Supplementary Note: Sequential edits to an antibody Fv directed at a STAS domain from Idiomarina

The target is a STAS domain from Idiomarina.

Target sequence: MLASVKVSDDKTLVFSGSLTRHSVAKLWSQRKSWSVGSETRVDLTDVEVIDTAGVAFLLEILKLVGDGKGPLTCIGASEQLKQIARVSGVESLLSLS

Starting antibody Fv, heavy chain (VH) then light chain (VL), each numbered sequentially from its first residue: VH: EVQLVESGGGLVKPGGSLRLSCAASGFTVGSDEMHWVRQAPGKGLEWVSSIESGSGLTYYADSVKGRFTISRDNSGNSLFLQMNSLRVEDTAVYYCAREKLIQSGGRYNFLFDNWGQGTLVTVSS VL: QSVLTQTPSASGTPGQRVTISCSGSRSNIGANGVYWFQQFPGAAPQLLIYRNNIRPSGVPARFSGSKSDTSASLAISGLRSEDEAHYYCAAWDASTNTQVFGGGTKVTVL

In silico complex, binder last:
């Protein structure tokens, strides 16, 4: 499944497929149409795989919508994501559920 | 007040090099996405290159890849375009432009809000 | 050839409505917001519209933008002599990672 992003209800970025070194650049290139705000949430329910580049991508979204102060609300976070966030020391910047 | 002032244009022979500068004031050049856009005499606008805020990732039009390099100096608050292996078709007015992120009504949008006056590059034998 | 296709000219008399079209693809207009710029002779471009239909502060309400699928439109209602200029559409292209422009439309006020 190719990676995709869409905006739901003007405040949720809904991702599908993969958030990896091979996919995040194409998703990032669409950021200029997102028009989301400081209350932005990220929905990862349909994300099948994520790596350390995917976590870095989520932190770039945090900078875009929250001035980097966090946390960025991420719903549908996989155990893989939670493990990478813990090992990388960025749990305080991402509210994973 | 935001200002962008380009300099470094001039007459150069094909195969030569030239370095354009864009002095920024009223904002920090690294905080926004910065662009070079050119316009050949009597022609339309052609995007050349950009550099992202923060990360500094760079992008280039196919017509200039491998020949032109965009860079910035945050301490000197300036944007640059190093132009090598110049060709006659690179003859144009070169504009520096800012694309900033704004927040309005709880939403973030990108907009091109400021352009410089342009600097003329003529590539001719 | 510009990546976005604009008609090269449009004209009207004062008070009329003029519409400028801009045709692109799924990777540019279909994926990212559309800009419109106005350029007077000898001057740098100025932003008229961003994100398809939003006017920055100071742009008169007679300028309006819209987007449908992979095409965009700029409308000038109540045309005035001061609207005589070149108009360019632009969008980021997500497949090539480039900013793409239309070839421009010269608007003439008769």

All structures and all binding outcomes described here are computed by a structure prediction model; none has been measured in an experiment.

1. The first candidate carries heavy-chain E33V/F110G and light-chain A94Y, and is predicted to impair binding severely. In the starting design, which serves as the reference, heavy-chain E33 (CDR-H1) forms salt bridges with target R31 and K32, heavy-chain F110 (CDR-H3) packs against target R31, K32 and L64, and light-chain A94 (CDR-L3) makes only slight contact with target S29 and Q30. The model finds no reliable placement for the candidate, so its new contacts cannot be read. A likely contribution is that valine has no charge to offer two basic residues, while glycine has no side chain to pack. The reference is unchanged.

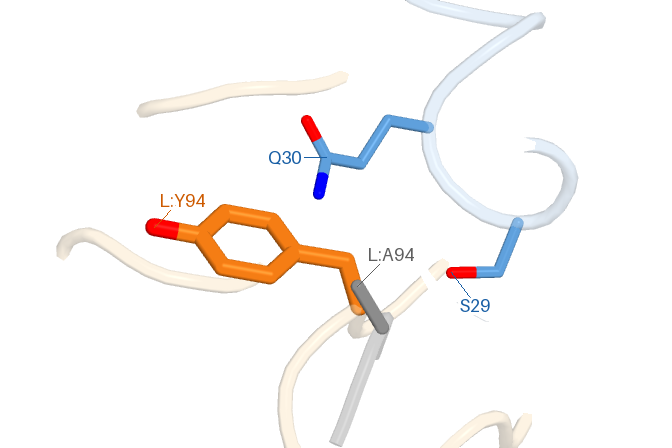
Light-chain A94Y near target S29 and Q30, with the old side chain in gray, the new one in orange and the target's residues in blue. These views use one predicted model apiece and draw its polar contacts as dashes; the description keeps to bonds found in a majority of the models.

2. Heavy-chain E52H/G106Y/F110P make up the next candidate, for which computed binding goes down sharply. In the reference, E52 (CDR-H2) forms a salt bridge with target R31, G106 (CDR-H3) sits close to target G37 and S38 with little contact, and F110 packs on target R31, K32 and L64. The altered complex has no dependable pose. Proline lacks the aromatic ring of F110, which may account for part of the loss, but the edits are not separated. The reference stays as it was.

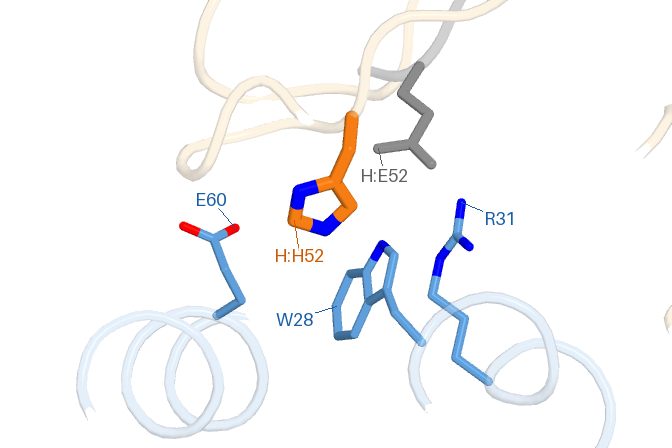
Heavy-chain E52H near target W28, R31 and E60.

3. With heavy-chain L101E/R107Y and light-chain A94G, the candidate is predicted to be damaging to binding. Heavy-chain L101 (CDR-H3) packs on target L64 in the reference, and heavy-chain R107 (CDR-H3) forms a salt bridge with target D10; light-chain A94 contributes little. None of the replacements can be placed with confidence. Charged glutamate is probably a poor partner for the greasy side chain of L64, and tyrosine cannot keep the charge pairing with D10. The reference is retained.

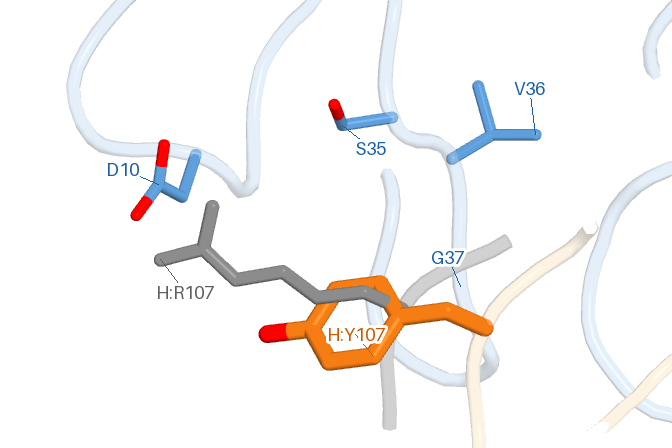
Heavy-chain R107Y near target D10, S35, V36 and G37.

4. Heavy-chain R107P/Y108R is expected to hurt binding. Besides the R107 salt bridge to target D10, this candidate alters Y108 (CDR-H3), a central contact of the reference: its backbone pairs with that of target V36, while its side chain hydrogen-bonds to the backbone of V65 and packs on V36, G37, S38 and V65. The model does not settle on a pose for the edited pair. Arginine's charge probably suits the apolar surface of V36 and V65 less well than tyrosine's ring does. The reference does not change.

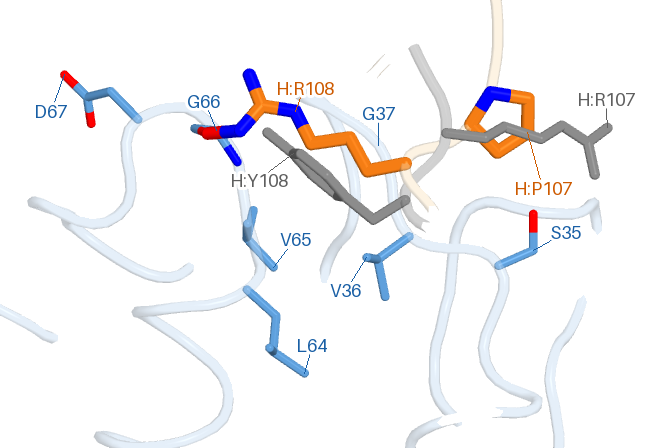
Heavy-chain Y108R and R107P near target S35, V36, G37, L64, V65, G66 and D67.

5. Heavy-chain L101K/Y108R is combined here with light-chain G33A, and the candidate is predicted to be highly damaging. The heavy-chain residues replaced are those that pack on target L64 (L101) and on the V36 to S38 stretch and V65 (Y108); light-chain G33 (CDR-L1) lies near target S33 with minimal contact. No trustworthy arrangement emerges for the new side chains. A plausible reason is that two positive charges now replace side chains that pack on largely apolar surface. The reference is kept.

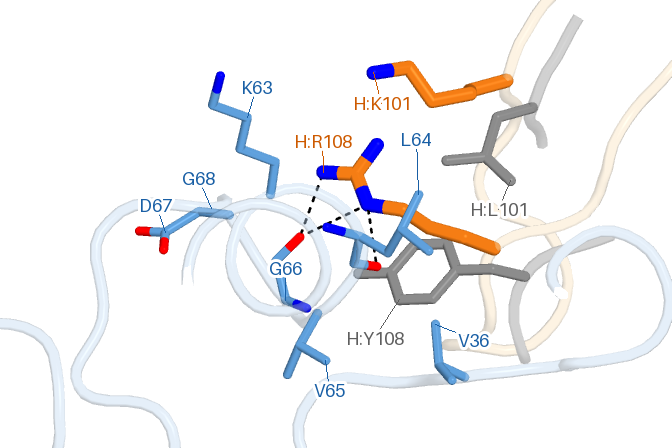
Heavy-chain Y108R and L101K near target V36, K63, L64, V65, G66, D67 and G68.

6. The candidate with heavy-chain L101F/Y108W is predicted to impair binding. Both edits keep a hydrophobic character at positions that, in the reference, pack on target L64 (L101) and on target V36, G37, S38 and V65 (Y108). Even so, the modelled complex is not well defined. Since polarity changes little, the added size is the likelier problem, though the contacts cannot confirm it. The reference remains in place.

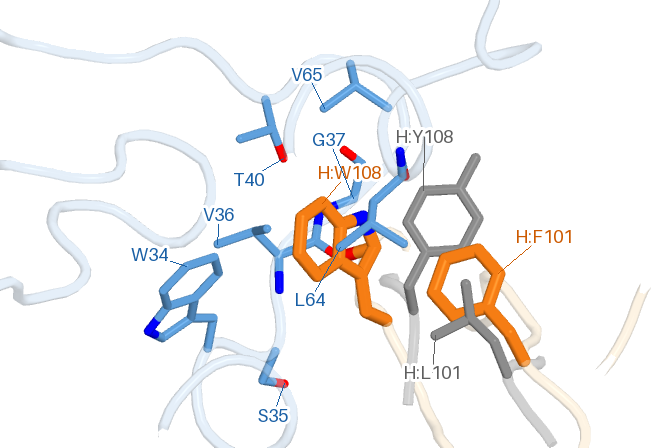
Heavy-chain Y108W and L101F near target W34, S35, V36, G37, T40, L64 and V65.

7. Heavy-chain E33Q/E99D/R107Q is expected to hurt binding badly. All of these positions hold salt bridges in the reference: E33 with target R31 and K32, E99 (CDR-H3) with target K32, on which it also packs, and R107 with target D10. The edited interface cannot be positioned reliably. Glutamine is neutral, and aspartate keeps the negative charge on a shorter side chain, so weaker charge pairing is a reasonable inference. The reference is not replaced.

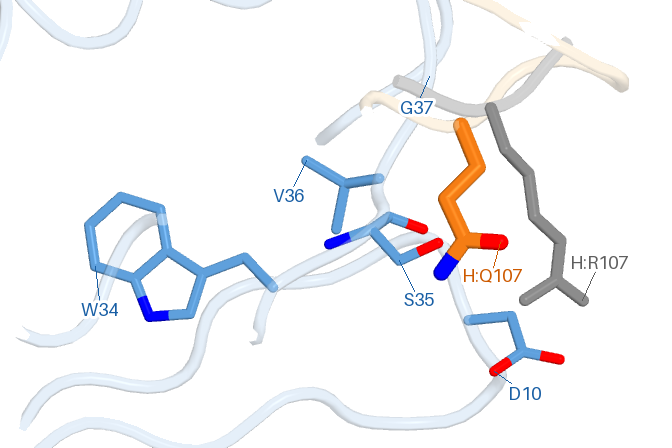
Heavy-chain R107Q, laid onto the earlier design's pose, near target D10, W34, S35, V36 and G37.

8. For heavy-chain S53G/Q103K with light-chain N97D, computed binding goes up. Heavy-chain K103 (CDR-H3) now hydrogen-bonds through its side chain to the backbone of target K63, L64 and G66, where Q103 had no steady contact. Light-chain D97 (CDR-L3) forms a salt bridge with target K26 and a hydrogen bond with S29, where N97 made only slight contact with S29. Position 53 (CDR-H2) has no steady contact before or after. The pose also shifts: heavy-chain L57 gains packing on target A25, G106 pairs backbone to backbone with S38, and Y108 exchanges its backbone pairing with V36 for a side-chain hydrogen bond to the backbone of R31, while the R107 salt bridge to D10 disappears. The new charge pairing with K26 probably helps, but the edits are not isolated. All of them are carried forward in the new reference.

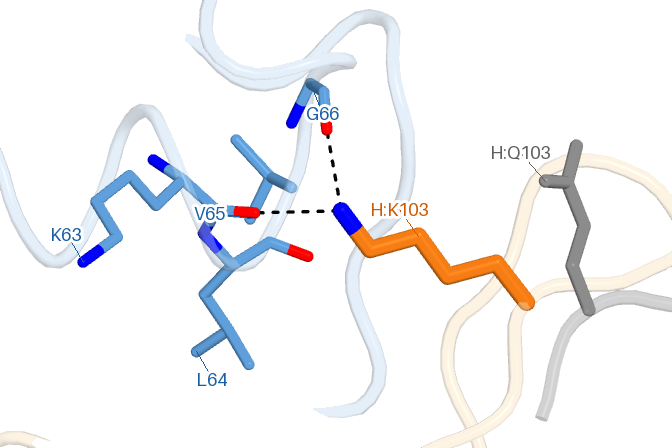
Heavy-chain Q103K, with the old binder laid onto the new pose, near target K63, L64, V65 and G66.

9. Heavy-chain S55A/E99H/Y108I gives a candidate predicted to be severely damaging. In the current reference, E99 forms a salt bridge with target K32, Y108 hydrogen-bonds through its side chain to the backbone of R31 and packs on V36 and L64, and S55 (CDR-H2) lies beside W28 with little contact. The model offers no firm pose after the edits. Histidine cannot supply glutamate's negative charge, and isoleucine lacks tyrosine's hydroxyl, so both anchors are probably weakened. The reference is unaltered.

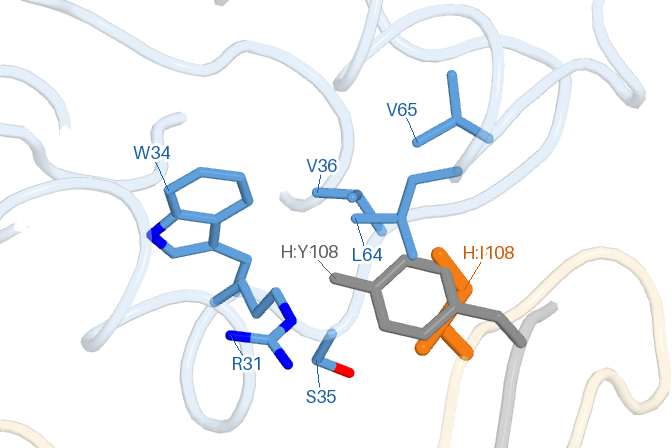
Heavy-chain Y108I near target R31, W34, S35, V36, L64 and V65.

10. Heavy-chain F110H with light-chain D97L is predicted to impair binding greatly. In the reference, heavy-chain F110 packs on target K32, and light-chain D97 holds its salt bridge with K26 and hydrogen bond with S29. Neither new side chain has a position that can be trusted. Histidine is smaller and more polar than phenylalanine, which may weaken the packing; how much the loss of D97 matters cannot be told from this pairing. The same reference continues.

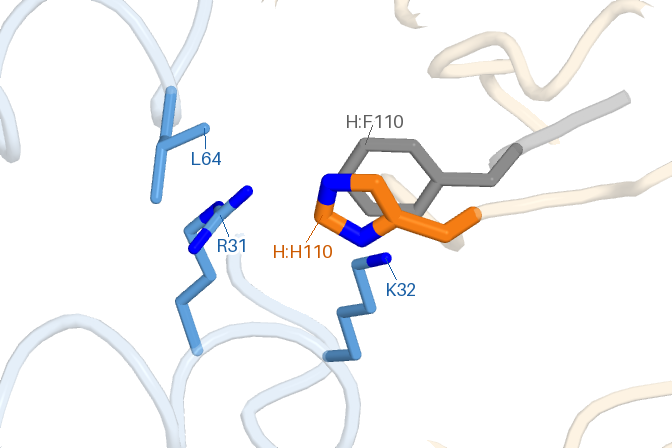
Heavy-chain F110H near target R31, K32 and L64.

11. The candidate with heavy-chain L101I and light-chain D97F is predicted to improve binding. Light-chain F97 gives up the salt bridge to target K26 and the hydrogen bond to S29, and packs instead on A25, K26 and S29. Heavy-chain I101 makes only slight contact with target L64, less than L101 did. As the pose shifts, heavy-chain E99 adds packing on K32 and R107 reaches D10, packing on it and hydrogen-bonding to its backbone; meanwhile L57 loses A25, Y59 loses its packing on S29, and K103 loses the backbone of K63. The broad aromatic ring of F97 may compensate for the missing charge, although the gain cannot be assigned to either edit. Both enter the new reference.

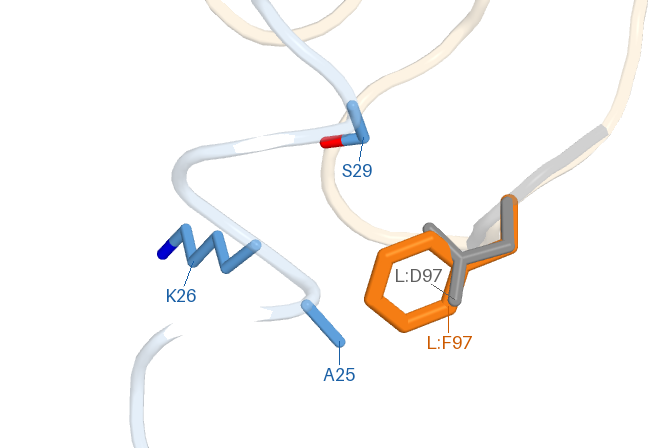
Light-chain D97F, with the old binder laid onto the new pose, near target A25, K26 and S29.

12. Heavy-chain E99D with light-chain A31T/A94Q is expected to hurt binding strongly. The reference has heavy-chain E99 packing on and salt-bridged to target K32, the backbone of light-chain A31 (CDR-L1) hydrogen-bonded to S33, and light-chain A94 packing on S29 with a backbone hydrogen bond to it. The candidate's own contacts remain unresolved. Aspartate is shorter than glutamate and may reach K32 less well, but the light-chain edits could contribute equally. The reference persists.

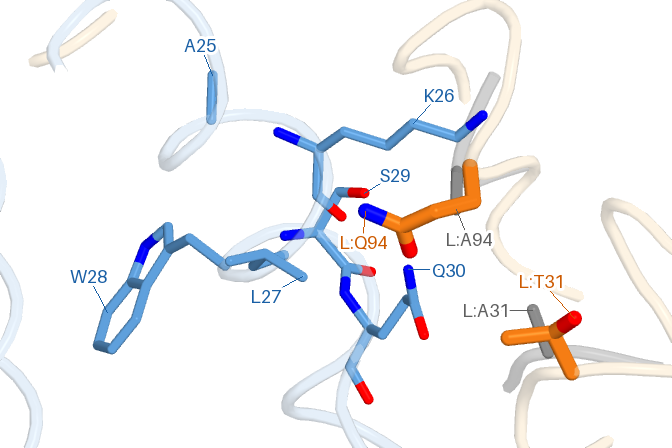
Light-chain A94Q and A31T, laid onto the earlier design's pose, near target A25, K26, L27, W28, S29 and Q30.

13. Heavy-chain G106E/R107S with light-chain R51N is predicted to be harmful, and here the pose can be read. Heavy-chain R107 packs on target D10 and S35 and hydrogen-bonds to the backbone of both; S107 keeps S35, gains a hydrogen bond to K11 and loses D10. Light-chain N51 (CDR-L2) retains the hydrogen bond to S35 but not R51's packing, and heavy-chain E106 makes only slight contact with G37. Heavy-chain N109 and light-chain W92 gain hydrogen bonds to S35 and S29, while the backbones of light-chain N32 and G33 lose theirs to S33, and that of A94 loses its own to S29. The shorter side chains at 107 and 51 probably give up useful packing. The reference holds.

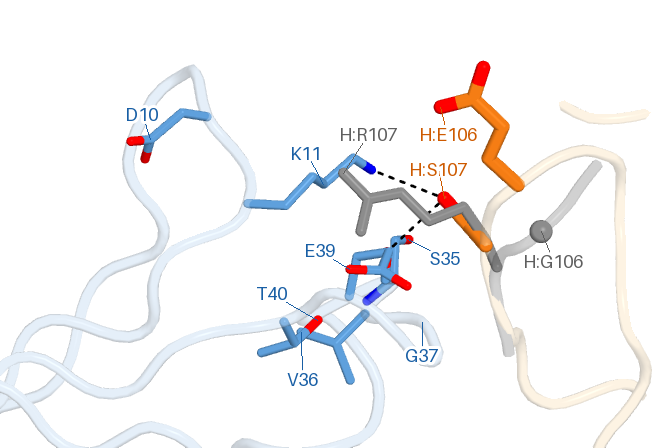
Heavy-chain R107S and G106E near target D10, K11, S35, V36, G37, E39 and T40.

14. Heavy-chain E52V/L57Y with light-chain F97D is predicted to be advantageous. Heavy-chain V52 trades E52's salt bridge with target R31 for packing on W28, and Y57 (CDR-H2) packs on V24, A25 and W28, where L57 had no steady contact. Light-chain D97 regains the salt bridge with K26 and the hydrogen bond with S29, and packs on both. Nearby, heavy-chain S55 packs on and hydrogen-bonds to E60, and the Y59 side chain hydrogen-bonds to the backbone of A25; E99 loses its packing on K32, and R107 loses D10. An apolar and an aromatic side chain probably suit W28 well, but the edits arrive together. All are carried into the new reference.

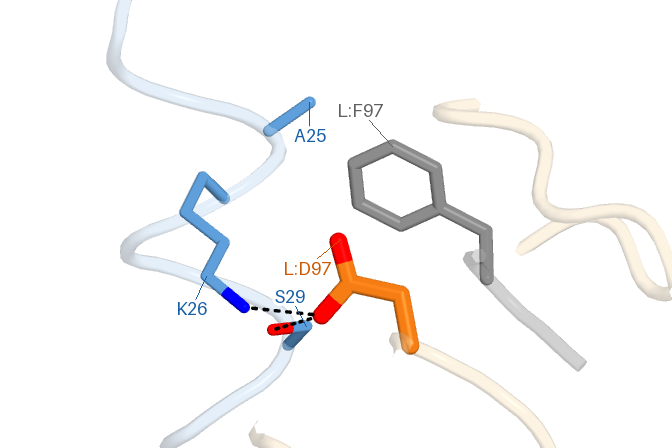
Light-chain F97D near target A25, K26 and S29.

15. For heavy-chain E33F/Y57W with light-chain A94V, computed binding goes down by a large margin. The reference relies on heavy-chain E33 for salt bridges with target R31 and K32, on heavy-chain Y57 for packing on V24, A25 and W28, and on the backbone of light-chain A94 for a hydrogen bond to K26. The model leaves the edited complex without a clear pose. Phenylalanine cannot pair with the positive charges of R31 and K32, a likely part of the loss; the effect of tryptophan at 57 is not isolated. The reference is preserved.

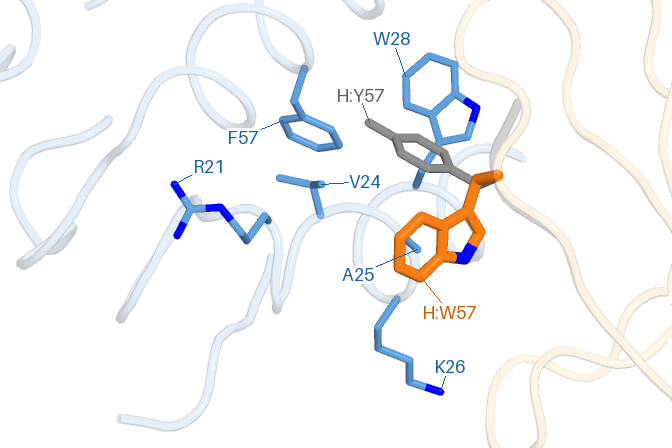
Heavy-chain Y57W, laid onto the earlier design's pose, near target R21, V24, A25, K26, W28 and F57.

16. Heavy-chain Y59V/E99G with light-chain A31P is predicted to be extremely harmful. Heavy-chain Y59 (CDR-H2) packs on target A25 and S29 in the reference and hydrogen-bonds to the backbone of A25, E99 forms its salt bridge with K32, and light-chain A31 makes slight contact with S33. The new arrangement is too uncertain to interpret. Valine has no hydroxyl and glycine no charge, so the heavy chain probably loses both polar links. The reference is maintained.

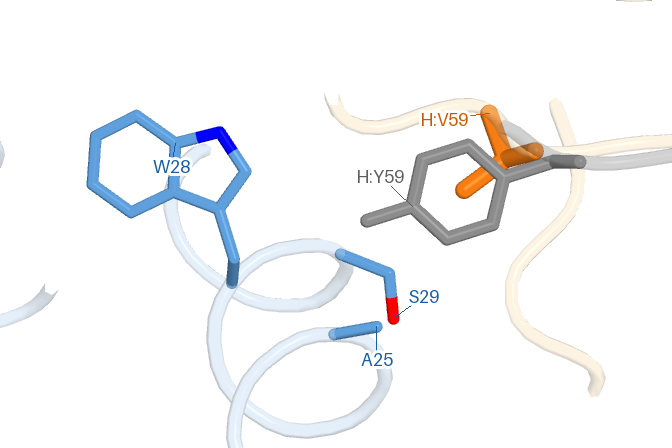
Heavy-chain Y59V near target A25, W28 and S29.

17. The candidate with heavy-chain E33M/G106L is predicted to impair binding heavily. E33 provides the salt bridges to target R31 and K32, and G106 pairs backbone to backbone with S38. Neither replacement can be located with confidence. Methionine is uncharged, and leucine adds bulk where glycine has no side chain, so lost charge pairing and crowding are both plausible. The reference stands.

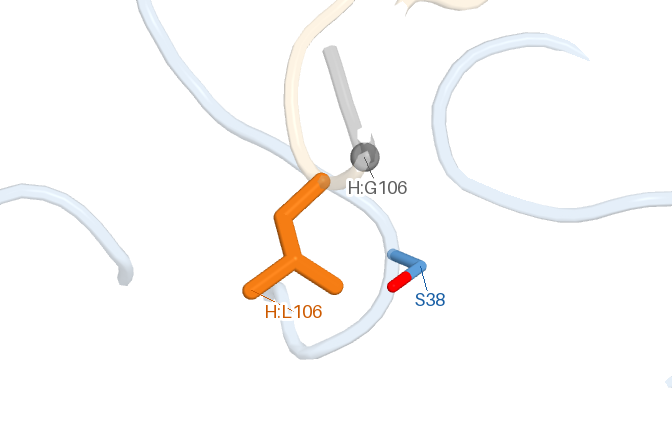
Heavy-chain G106L near target S38.

The overall best design is the candidate of paragraph 14, predicted to bind far better than the starting antibody. It differs by heavy-chain E52V/S53G/L57Y/L101I/Q103K and light-chain N97D: VH: EVQLVESGGGLVKPGGSLRLSCAASGFTVGSDEMHWVRQAPGKGLEWVSSIVGGSGYTYYADSVKGRFTISRDNSGNSLFLQMNSLRVEDTAVYYCAREKIIKSGGRYNFLFDNWGQGTLVTVSS VL: QSVLTQTPSASGTPGQRVTISCSGSRSNIGANGVYWFQQFPGAAPQLLIYRNNIRPSGVPARFSGSKSDTSASLAISGLRSEDEAHYYCAAWDASTDTQVFGGGTKVTVL

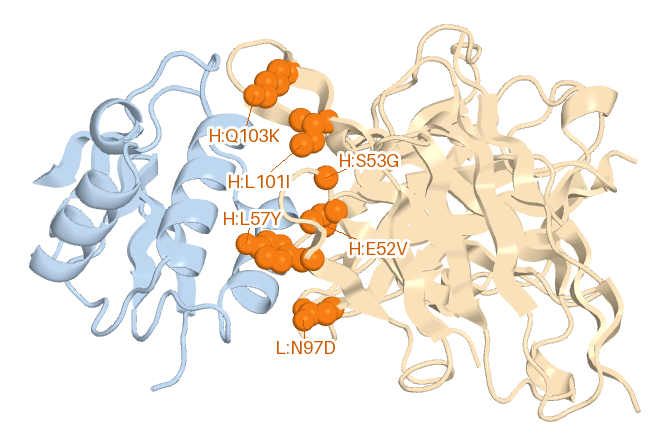
The whole complex, with the target in pale blue, the binder in pale orange, and the side chains that differ from the start shown as orange spheres.

What the predictions favor is a binder that matches a basic, partly apolar helical surface. Heavy-chain 33 and 99 face target R31 and K32, and glutamate is favored at both: every uncharged or shortened replacement falls in a losing candidate, though always beside other edits. Heavy-chain 52 and 57 do best with apolar or aromatic side chains near V24, A25 and W28, and Y59 is worth keeping next to them.

In CDR-H3, the aromatic residues Y108 and F110 are best left alone, since charged, aliphatic, bulkier or smaller substitutes all accompany losses. Position 101, near L64, accepts leucine or isoleucine, while charged or larger side chains there appear only in losing candidates. Lysine at 103 can reach the backbone of K63, L64 and G66, and glycine at 106 leaves room beside S38. The role of R107 is less clear: its replacements all coincide with losses, yet the best design does without its contact to D10.

On the light chain, aspartate at 97 suits K26 and S29; phenylalanine also appears in an improved design, so charge is not the only workable solution there. A94 contacts the target largely through its backbone, and no replacement tried there accompanies a gain. The main things to avoid are removing negative charge opposite R31 and K32, placing charge against L64 or V36, and adding bulk at heavy-chain 106. Because the edits were tested in groups, these remain predicted tendencies rather than proven single-residue effects.